# Tuning an antibody Fv against an acidic carrier domain

The surface this antibody covers is a patchwork of short helices and loops, rich in glutamate and aspartate, with hydrophobic side chains in between. It belongs to a carrier domain-containing protein from Candidatus Woesebacteria.

Target: MDETLNINKIKELLASQIGVEPEDIDEEDFFTEDLHMTPTDLTDFTNVLEKEGFNTAKVDFTEIETVGDLIEALFQHEELK

Starting Fv: VH: EVQLVESGGGLIQPGGSLRLSCAASGFDFSEYMMSWVRQAPGKGLEWVSVIYKKGRTSYADSVKGRFTISRDNSKNTLYLQMSSLRAEDTAVYYCARNFFSRFVYWGQGTMVTVSS VL: DIQMTQSPFTLSASVGDRVTITCRASQSSSFGTNWYQQKPGKAPKLLIYASSNLASGVPSRFSGSESGTDFTLTISSLQPEDFATYYCQQRHKSTYTFGQGTKVEIK

This is the structural model for those sequences.
Amino acid sequence: MDETLNINKIKELLASQIGVEPEDIDEEDFFTEDLHMTPTDLTDFTNVLEKEGFNTAKVDFTEIETVGDLIEALFQHEELK
Amino acid sequence: EVQLVESGGGLIQPGGSLRLSCAASGFDFSEYMMSWVRQAPGKGLEWVSVIYKKGRTSYADSVKGRFTISRDNSKNTLYLQMSSLRAEDTAVYYCARNFFSRFVYWGQGTMVTVSS
Amino acid sequence: DIQMTQSPFTLSASVGDRVTITCRASQSSSFGTNWYQQKPGKAPKLLIYASSNLASGVPSRFSGSESGTDFTLTISSLQPEDFATYYCQQRHKSTYTFGQGTKVEIK
């Protein structure tokens, strides 16, 4: 799987979810401090990711602070071809 | 091609200060997080510090309060300001470009020796 | 605090042998483990990322795997150019930890 395509897809989905453009999202953005997302917002986003074929079940969300953290965790567990 | 060239190493006495530089070329420096990783003679690798493209920093516990990582995007240069140096800080210091959790590109290192 | 314990510290093998290096983390990883090769006097080189993915230009005789908190690097048929020290590495939040290294010596 092309890492770049997955990164772009996740940014596009997140941008759509929170009402911004993909270029407004940076891998280093904190979900809470920078994107102003609540725990409910993040849960809703994980449902969007599951619907799009990403596997979130193995992600340890206690390790996830930034957009980049989530992307990297999803890429490790991505098995799509 | 990506190049990272460290400089500024040398011999310094305990308690002294030293600033390392890493000149970057072949990529858009402002778009990448960067790290310092060190290796004491005959020993393993030890991560020292990271700076994110927006300026957020993190440090290994062994250097917190003594080392400061910084960047100057207009000069494509990464810095490590070291102070209160100790003998255990003796190492080759590598500049590395991060991609997420991994260190993809490395310089060849600059040697810092802390000795009386 | 995350601890990464590599074994063995030193390994001697003949050309053509299957070599396995193990790295045990003190807890599970969401990001997997990266592996690096370092030859004397050189900077490290990324071999494996996210536990099992080969970095660009790395020969297919190298492979990686994970099971729980155990991570392995395997060289299926050791070559003379594989004499080096190998390091595992993980990230946890904004900190990074290396194993202590495994030196592979060719007989």

All structures here are modelled, and every binding outcome is predicted from them rather than measured. Numbering is sequential along each chain; antibody residues carry VH or VL, and the others are the target's. Each step mutates the parent, meaning the best design so far.

## CDR-H3 and the surrounding loops

Step 1 combines VH F99Y/F100Y with VL T33L. Both phenylalanines touch I7, VH F100 also meets E27, G68, I71 and E72, and VL T33 has no steady contact. Predicted affinity is higher, and this becomes the parent. VH Y100 hydrogen-bonds to E27 and reaches F75, which may help, though the three mutations cannot be separated.

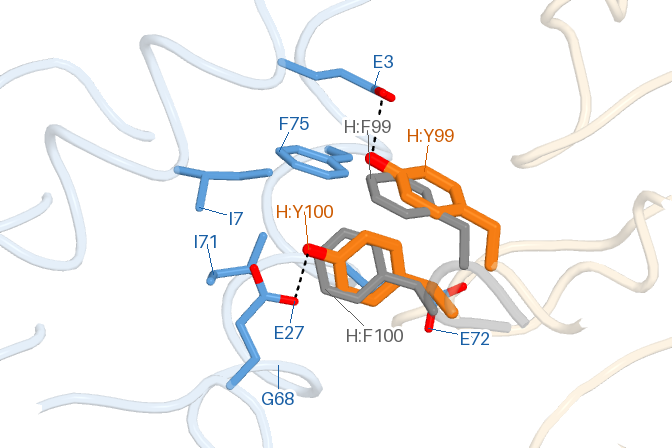
VH F100Y and F99Y near I7, E27 and F75, with old side chains gray, new ones orange and target residues blue. In every panel, a dashed line is a polar contact in that particular model; some don't hold up in repeat predictions, and the text doesn't count them.

Step 2 tries VH K53Y/Y100E with VL Y49N, replacing a salt bridge to D26, the ring against I71 and a glancing contact with E3. Predicted affinity is far lower. The pose shifts and VH E100 sits close to E27, D69 and E72, so charge repulsion is a likely cause.

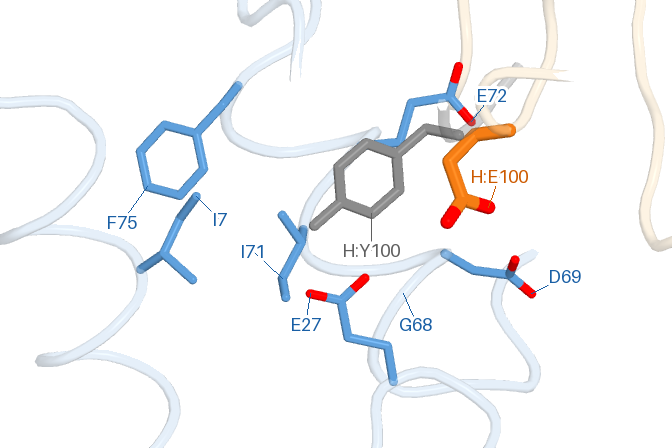
VH Y100E among E27, D69, I71 and E72.

Step 3 makes VH M33A and VL N53S/H92R. VH M33 grazes E28, VL H92 grazes E63, and VL N53 has no steady partner. Predicted affinity comes out higher, and all three carry forward. The new side chains hardly engage the target, so their contacts do not explain the gain. It may be indirect, since VH Y52 now meets E27 and VH R56 gains a backbone hydrogen bond to E28.

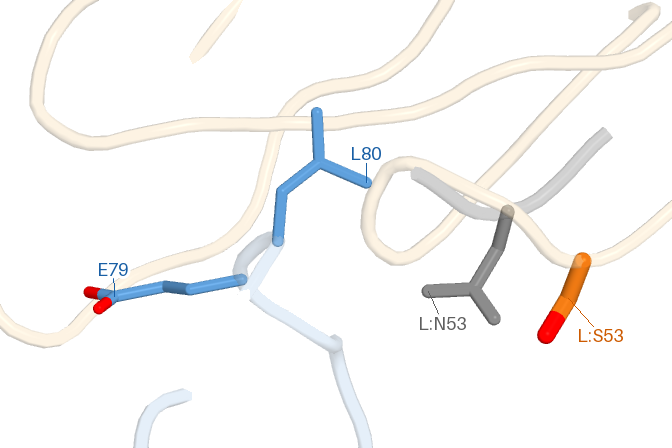
VL N53S with E79 and L80.

Step 4 tests VH Y52W/K54R/Y100F. VH Y52 rests on E27 and E28, VH K54 pairs with D26 and D29, and VH Y100 covers I7, E27, G68, I71 and F75. The result is lower predicted affinity. Arginine keeps both salt bridges, but neither new ring touches E27, suggesting that tyrosine better suits that polar edge.

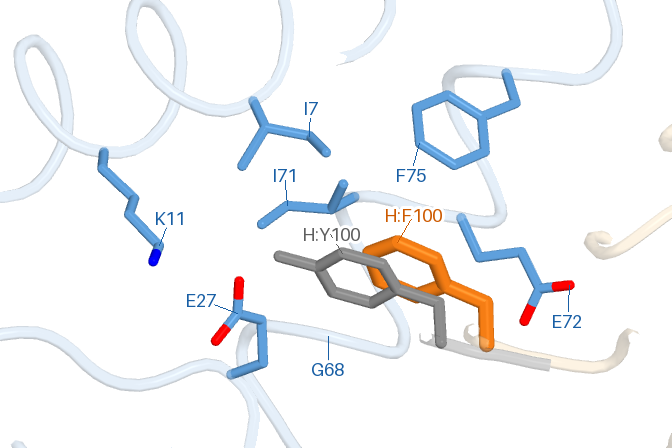
VH Y100F beside I7, E27, I71 and F75.

Step 5 joins VH Y100K to VL S30D/A50T. Besides the ring on I71, this replaces VL S30, which hydrogen-bonds to D60, E63 and H77, and VL A50, which skims F75 to H77. Predicted affinity falls sharply. In a shifted pose, VH K100 touches only E72, and VL D30 loses the E63 and H77 bonds. Positive charge apparently cannot stand in for aromatic packing, although the added aspartate may also hurt.

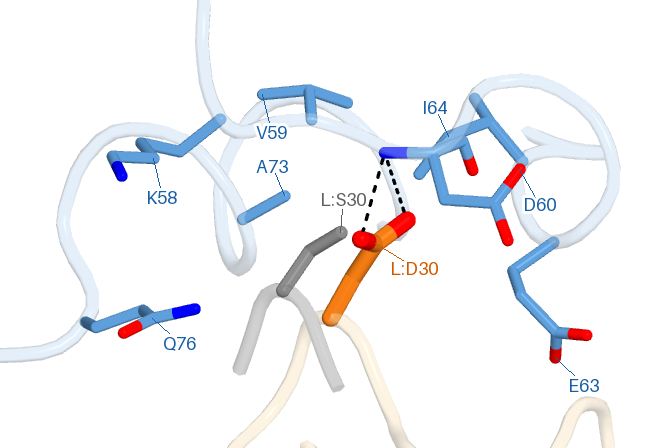
VL S30D near V59, D60, E63 and Q76.

## CDR-H2 and the loop around E28

Step 6 is VH A33S/K54Y/Y99R. VH K54 bridges D26 and D29, whereas VH A33 only brushes E27 and VH Y99 brushes E3, T4 and I7. Predicted affinity is lower. The pose moves, with VH S33 bonding to E28 and VH R99 pairing with E27, but these gains seem not to repay the lysine's lost salt bridges.

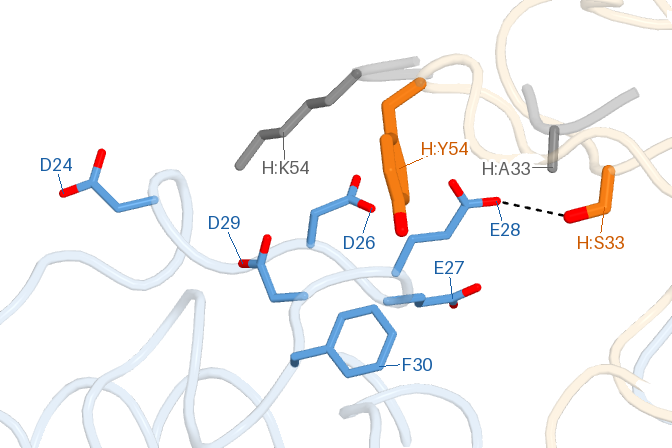
VH K54Y and A33S near D26, E27, E28 and D29.

Step 7 introduces VH R56E and VL S28V/G32R. VH R56 bonds to E28, lies against F30 and pairs with D34; the VL residues lightly touch E63 and H77, respectively. Predicted affinity is much lower, and no reliable pose emerges. Glutamate facing D34 could be repelled, and arginine may not fit in place of glycine, but both ideas are conjecture.

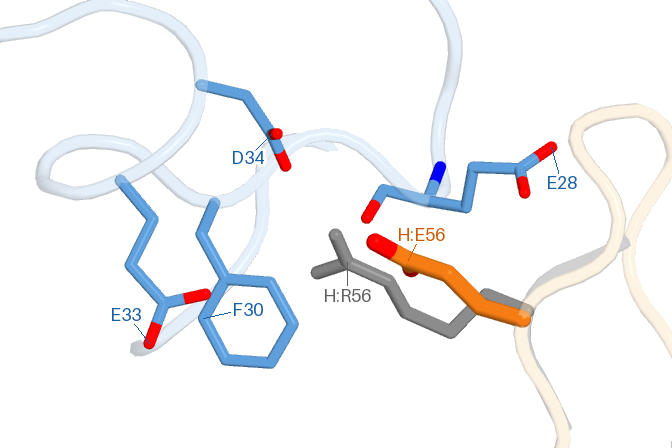
VH R56E laid onto the parent's pose, with E28, F30, E33 and D34.

Step 8 pairs VH Y52Q/R56K with VL S29G, changing the ring on E27 and E28, that same arginine, and a serine at the fringe of E63. Predicted affinity drops steeply. The pose shifts, VH Q52 keeps only E28, and VH K56 keeps only F30. Lysine preserves the charge but probably lacks the reach and hydrogen-bonding geometry of arginine.

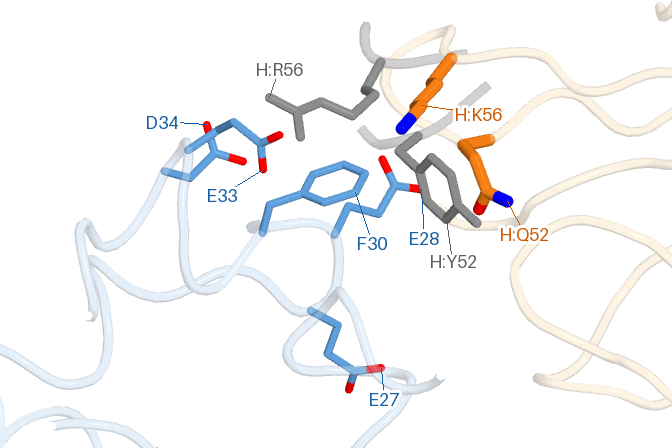
VH R56K and Y52Q beside E27, E28, F30 and D34.

## CDR-L1 and its neighbours

Step 9 makes VL S30L/F31L/Y49W. VL S30 bonds to D60, E63 and H77, VL F31 spreads over E63, I64, D69, E72 and A73, and VL Y49 grazes E3. This variant has lower predicted affinity. VL L30 makes none of those bonds and VL L31 retains only A73, losses that likely outweigh the new packing of VL W49 against E3 and F75.

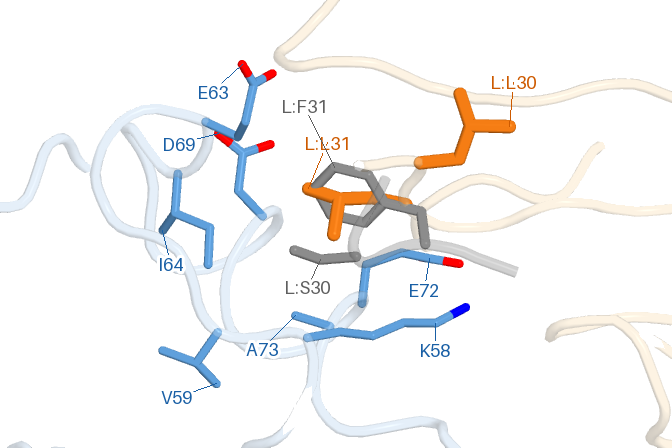
VL F31L and S30L near K58, E63, I64 and A73.

Step 10 brings VH Y100W and VL F31M/G32S, altering the rings on I71 and I64 and the glycine beside H77. Predicted affinity is far below the parent's. Tryptophan misses F75, and methionine gives up E63, I64 and D69. VL S32 bonds to E72, but VL S30 loses its bonds to E63 and H77, so the loop may be seated less well.

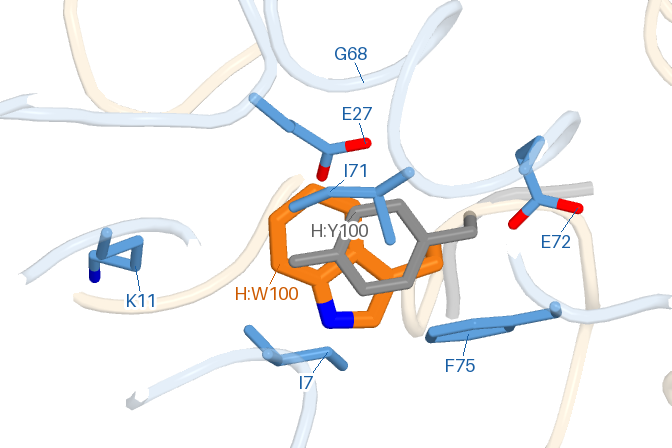
VH Y100W with I7, E27, G68, I71 and F75.

Step 11 combines VH S58G/Y99R with the reversion VL L33T. Of the old residues, only VH Y99 reaches the target, faintly, at E3, T4 and I7. Predicted affinity goes down. As in step 6, VH R99 pairs with E27 and contacts L80 and K81 in a shifted pose. It may pull CDR-H2 out of place, since VH K54 loses its bridge to D26.

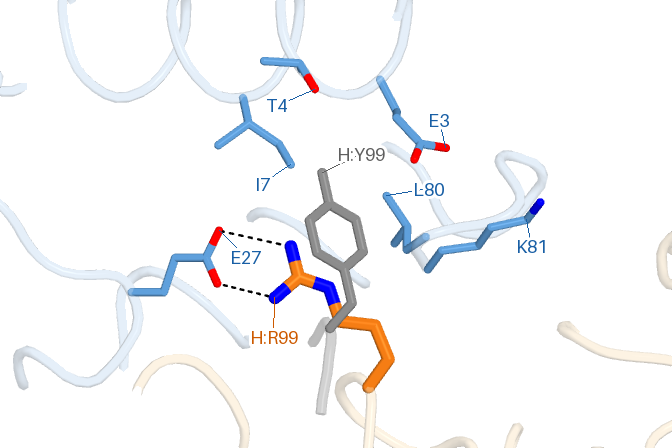
VH Y99R with I7, E27, L80 and K81.

Step 12 tries VH R56I with VL F31N/G32R, replacing the partner of D34, the ring over I64 and A73, and the glycine near H77. Predicted affinity is far lower. The complex is too uncertain to read contacts from, as in step 7, which also replaces VH R56 and introduces VL R32. Either change could be responsible, as could losing the ring.

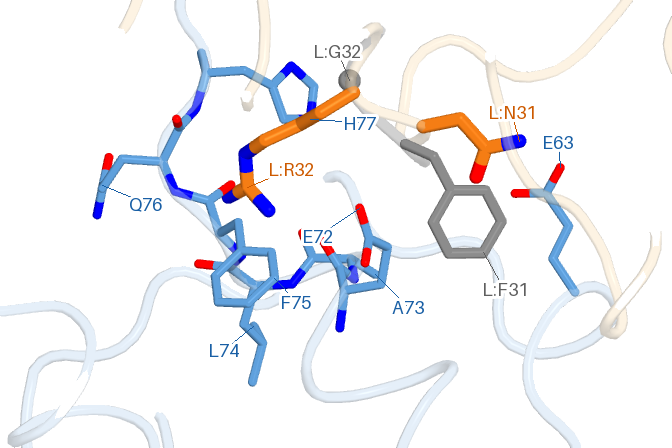
VL F31N and G32R laid onto the parent's pose, near E72, A73, Q76 and H77.

Step 13 applies VH K54N and VL F31N/G32N to the lysine bridging D26 and D29 and the same two VL positions. A large fall in predicted affinity follows. The pose changes, with VL N31 bonding to the backbone of F75 and Q76 and VL N32 meeting E72. These contacts probably cannot replace the aromatic packing and the salt bridges that VH N54 lacks.

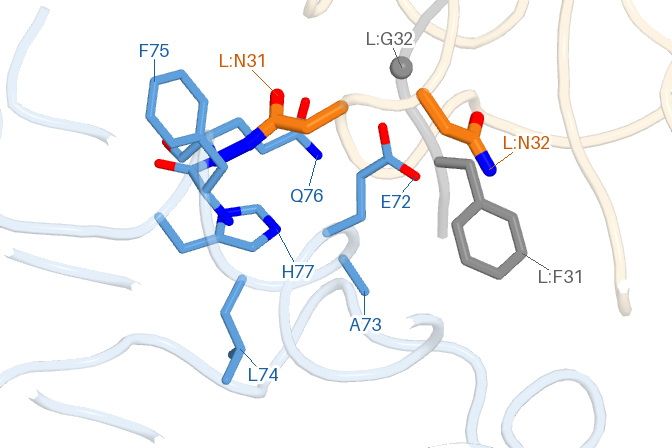
VL F31N and G32N near E72, F75 and Q76, with the parent laid onto the new pose.

## CDR-H3 and the helix around E72

Step 14 tests VH D28T/Y100R with VL R91K. VH D28 has no steady contact, VH Y100 lies across I7, I71 and F75, and VL R91 bridges E27 and D69. Predicted affinity is lower. In the altered pose, VH R100 pairs with E3 and E27 but leaves I7 and F75, while VL K91 holds only D69. The new salt bridges appear to be a poor trade.

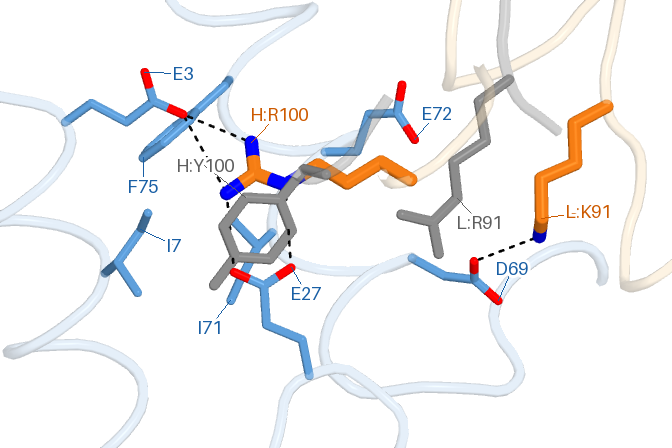
VH Y100R and VL R91K with E3, E27, D69 and I71.

Step 15 uses VH Y52A/Y100R and VL S51G, removing both tyrosines that touch E27 and a serine skimming H77. Here predicted affinity is much lower. The pose shifts and VH R100 again finds E3 and E27, but VH A52 scarcely reaches E28. The larger drop than in step 14 hints that the VH Y52 ring matters, though other mutations differ too.

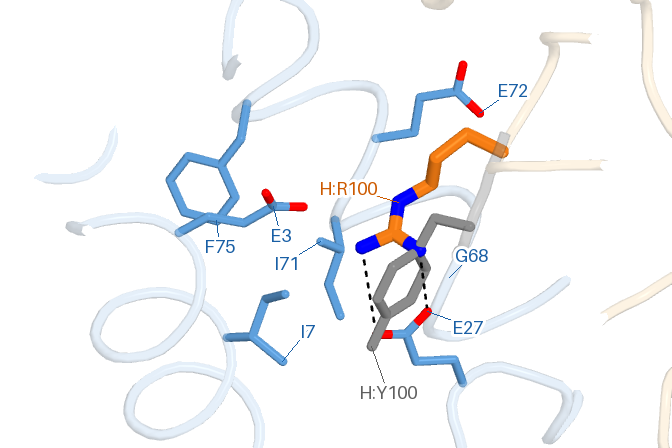
VH Y100R among E3, I7, E27 and E72.

Step 16 makes VH A33P/S101L and VL S30R. VH A33 brushes E27, VH S101 hydrogen-bonds to E72 through backbone and side chain, and VL S30 bonds to D60, E63 and H77. Predicted affinity plunges, with no dependable pose to explain why. Bulk at either serine site, or backbone strain from proline, is plausible.

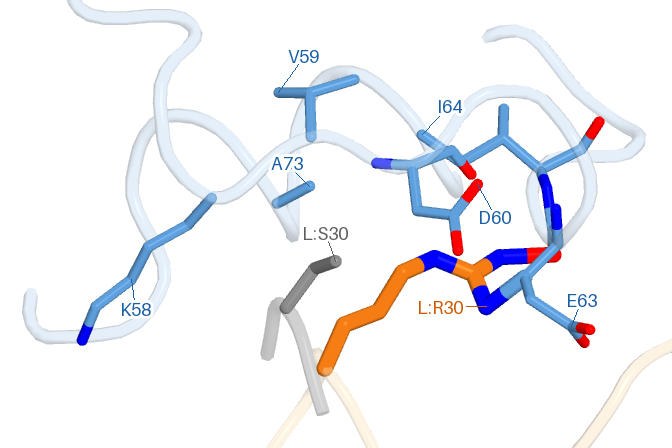
VL S30R near K58, D60 and E63.

Step 17 combines VH S101M with VL S28T/S29Y, changing the serine bonded to E72 and two that just reach E63. Predicted affinity ends up far lower. Methionine touches E72 without hydrogen-bonding, and neither new VL residue has a steady contact. The lost E72 bonds are the likeliest cause, though they are not tested alone.

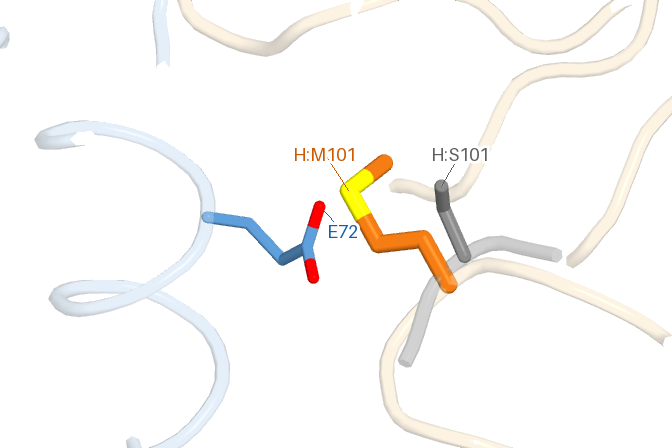
VH S101M beside E72.

## The whole interface

The best design comes from step 3 and carries VH M33A/F99Y/F100Y and VL T33L/N53S/H92R. Its predicted affinity is far higher than the starting Fv's, and its interface is modelled with confidence.

Final Fv: VH: EVQLVESGGGLIQPGGSLRLSCAASGFDFSEYAMSWVRQAPGKGLEWVSVIYKKGRTSYADSVKGRFTISRDNSKNTLYLQMSSLRAEDTAVYYCARNYYSRFVYWGQGTMVTVSS VL: DIQMTQSPFTLSASVGDRVTITCRASQSSSFGLNWYQQKPGKAPKLLIYASSSLASGVPSRFSGSESGTDFTLTISSLQPEDFATYYCQQRRKSTYTFGQGTKVEIK

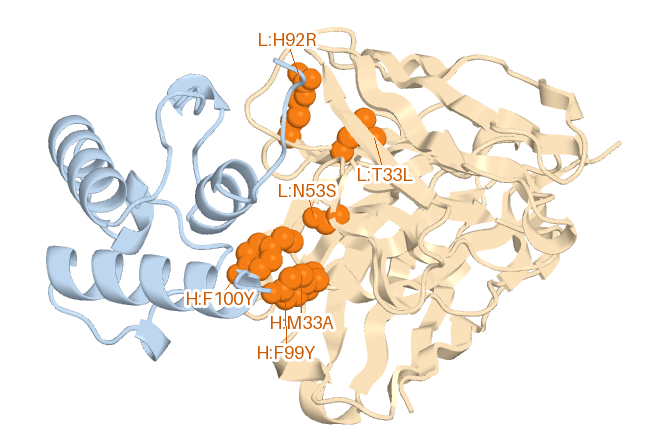
The final complex, with the target pale blue, the binder pale orange and side chains that differ from the start as orange spheres.

Because mutations always come in groups, preferences at single positions are inferences. The predictions favor aromatic rings at three sites: VH Y100 over I7, I71 and F75, VL F31 over I64 and A73, and VH Y52 against E27 and E28. Around these they favor basic side chains facing the target's acids, with VH K53 and K54 at D26 and D29, VH R56 at D34, VH R102 at E3, VL R91 at E27 and D69, and VL K93 at E65. Small residues complete the modelled fit: hydrogen-bonding serines at VH 101 and VL 30, and glycine at VL 32.

The predictions argue against adding acidic residues at the interface, enlarging those small side chains, or trading a ring for a charge. Even on this acidic surface, every variant with a basic residue at VH 99 or VH 100 has lower predicted affinity, so positive charge seems most useful where it leaves the aromatic packing and the pose intact.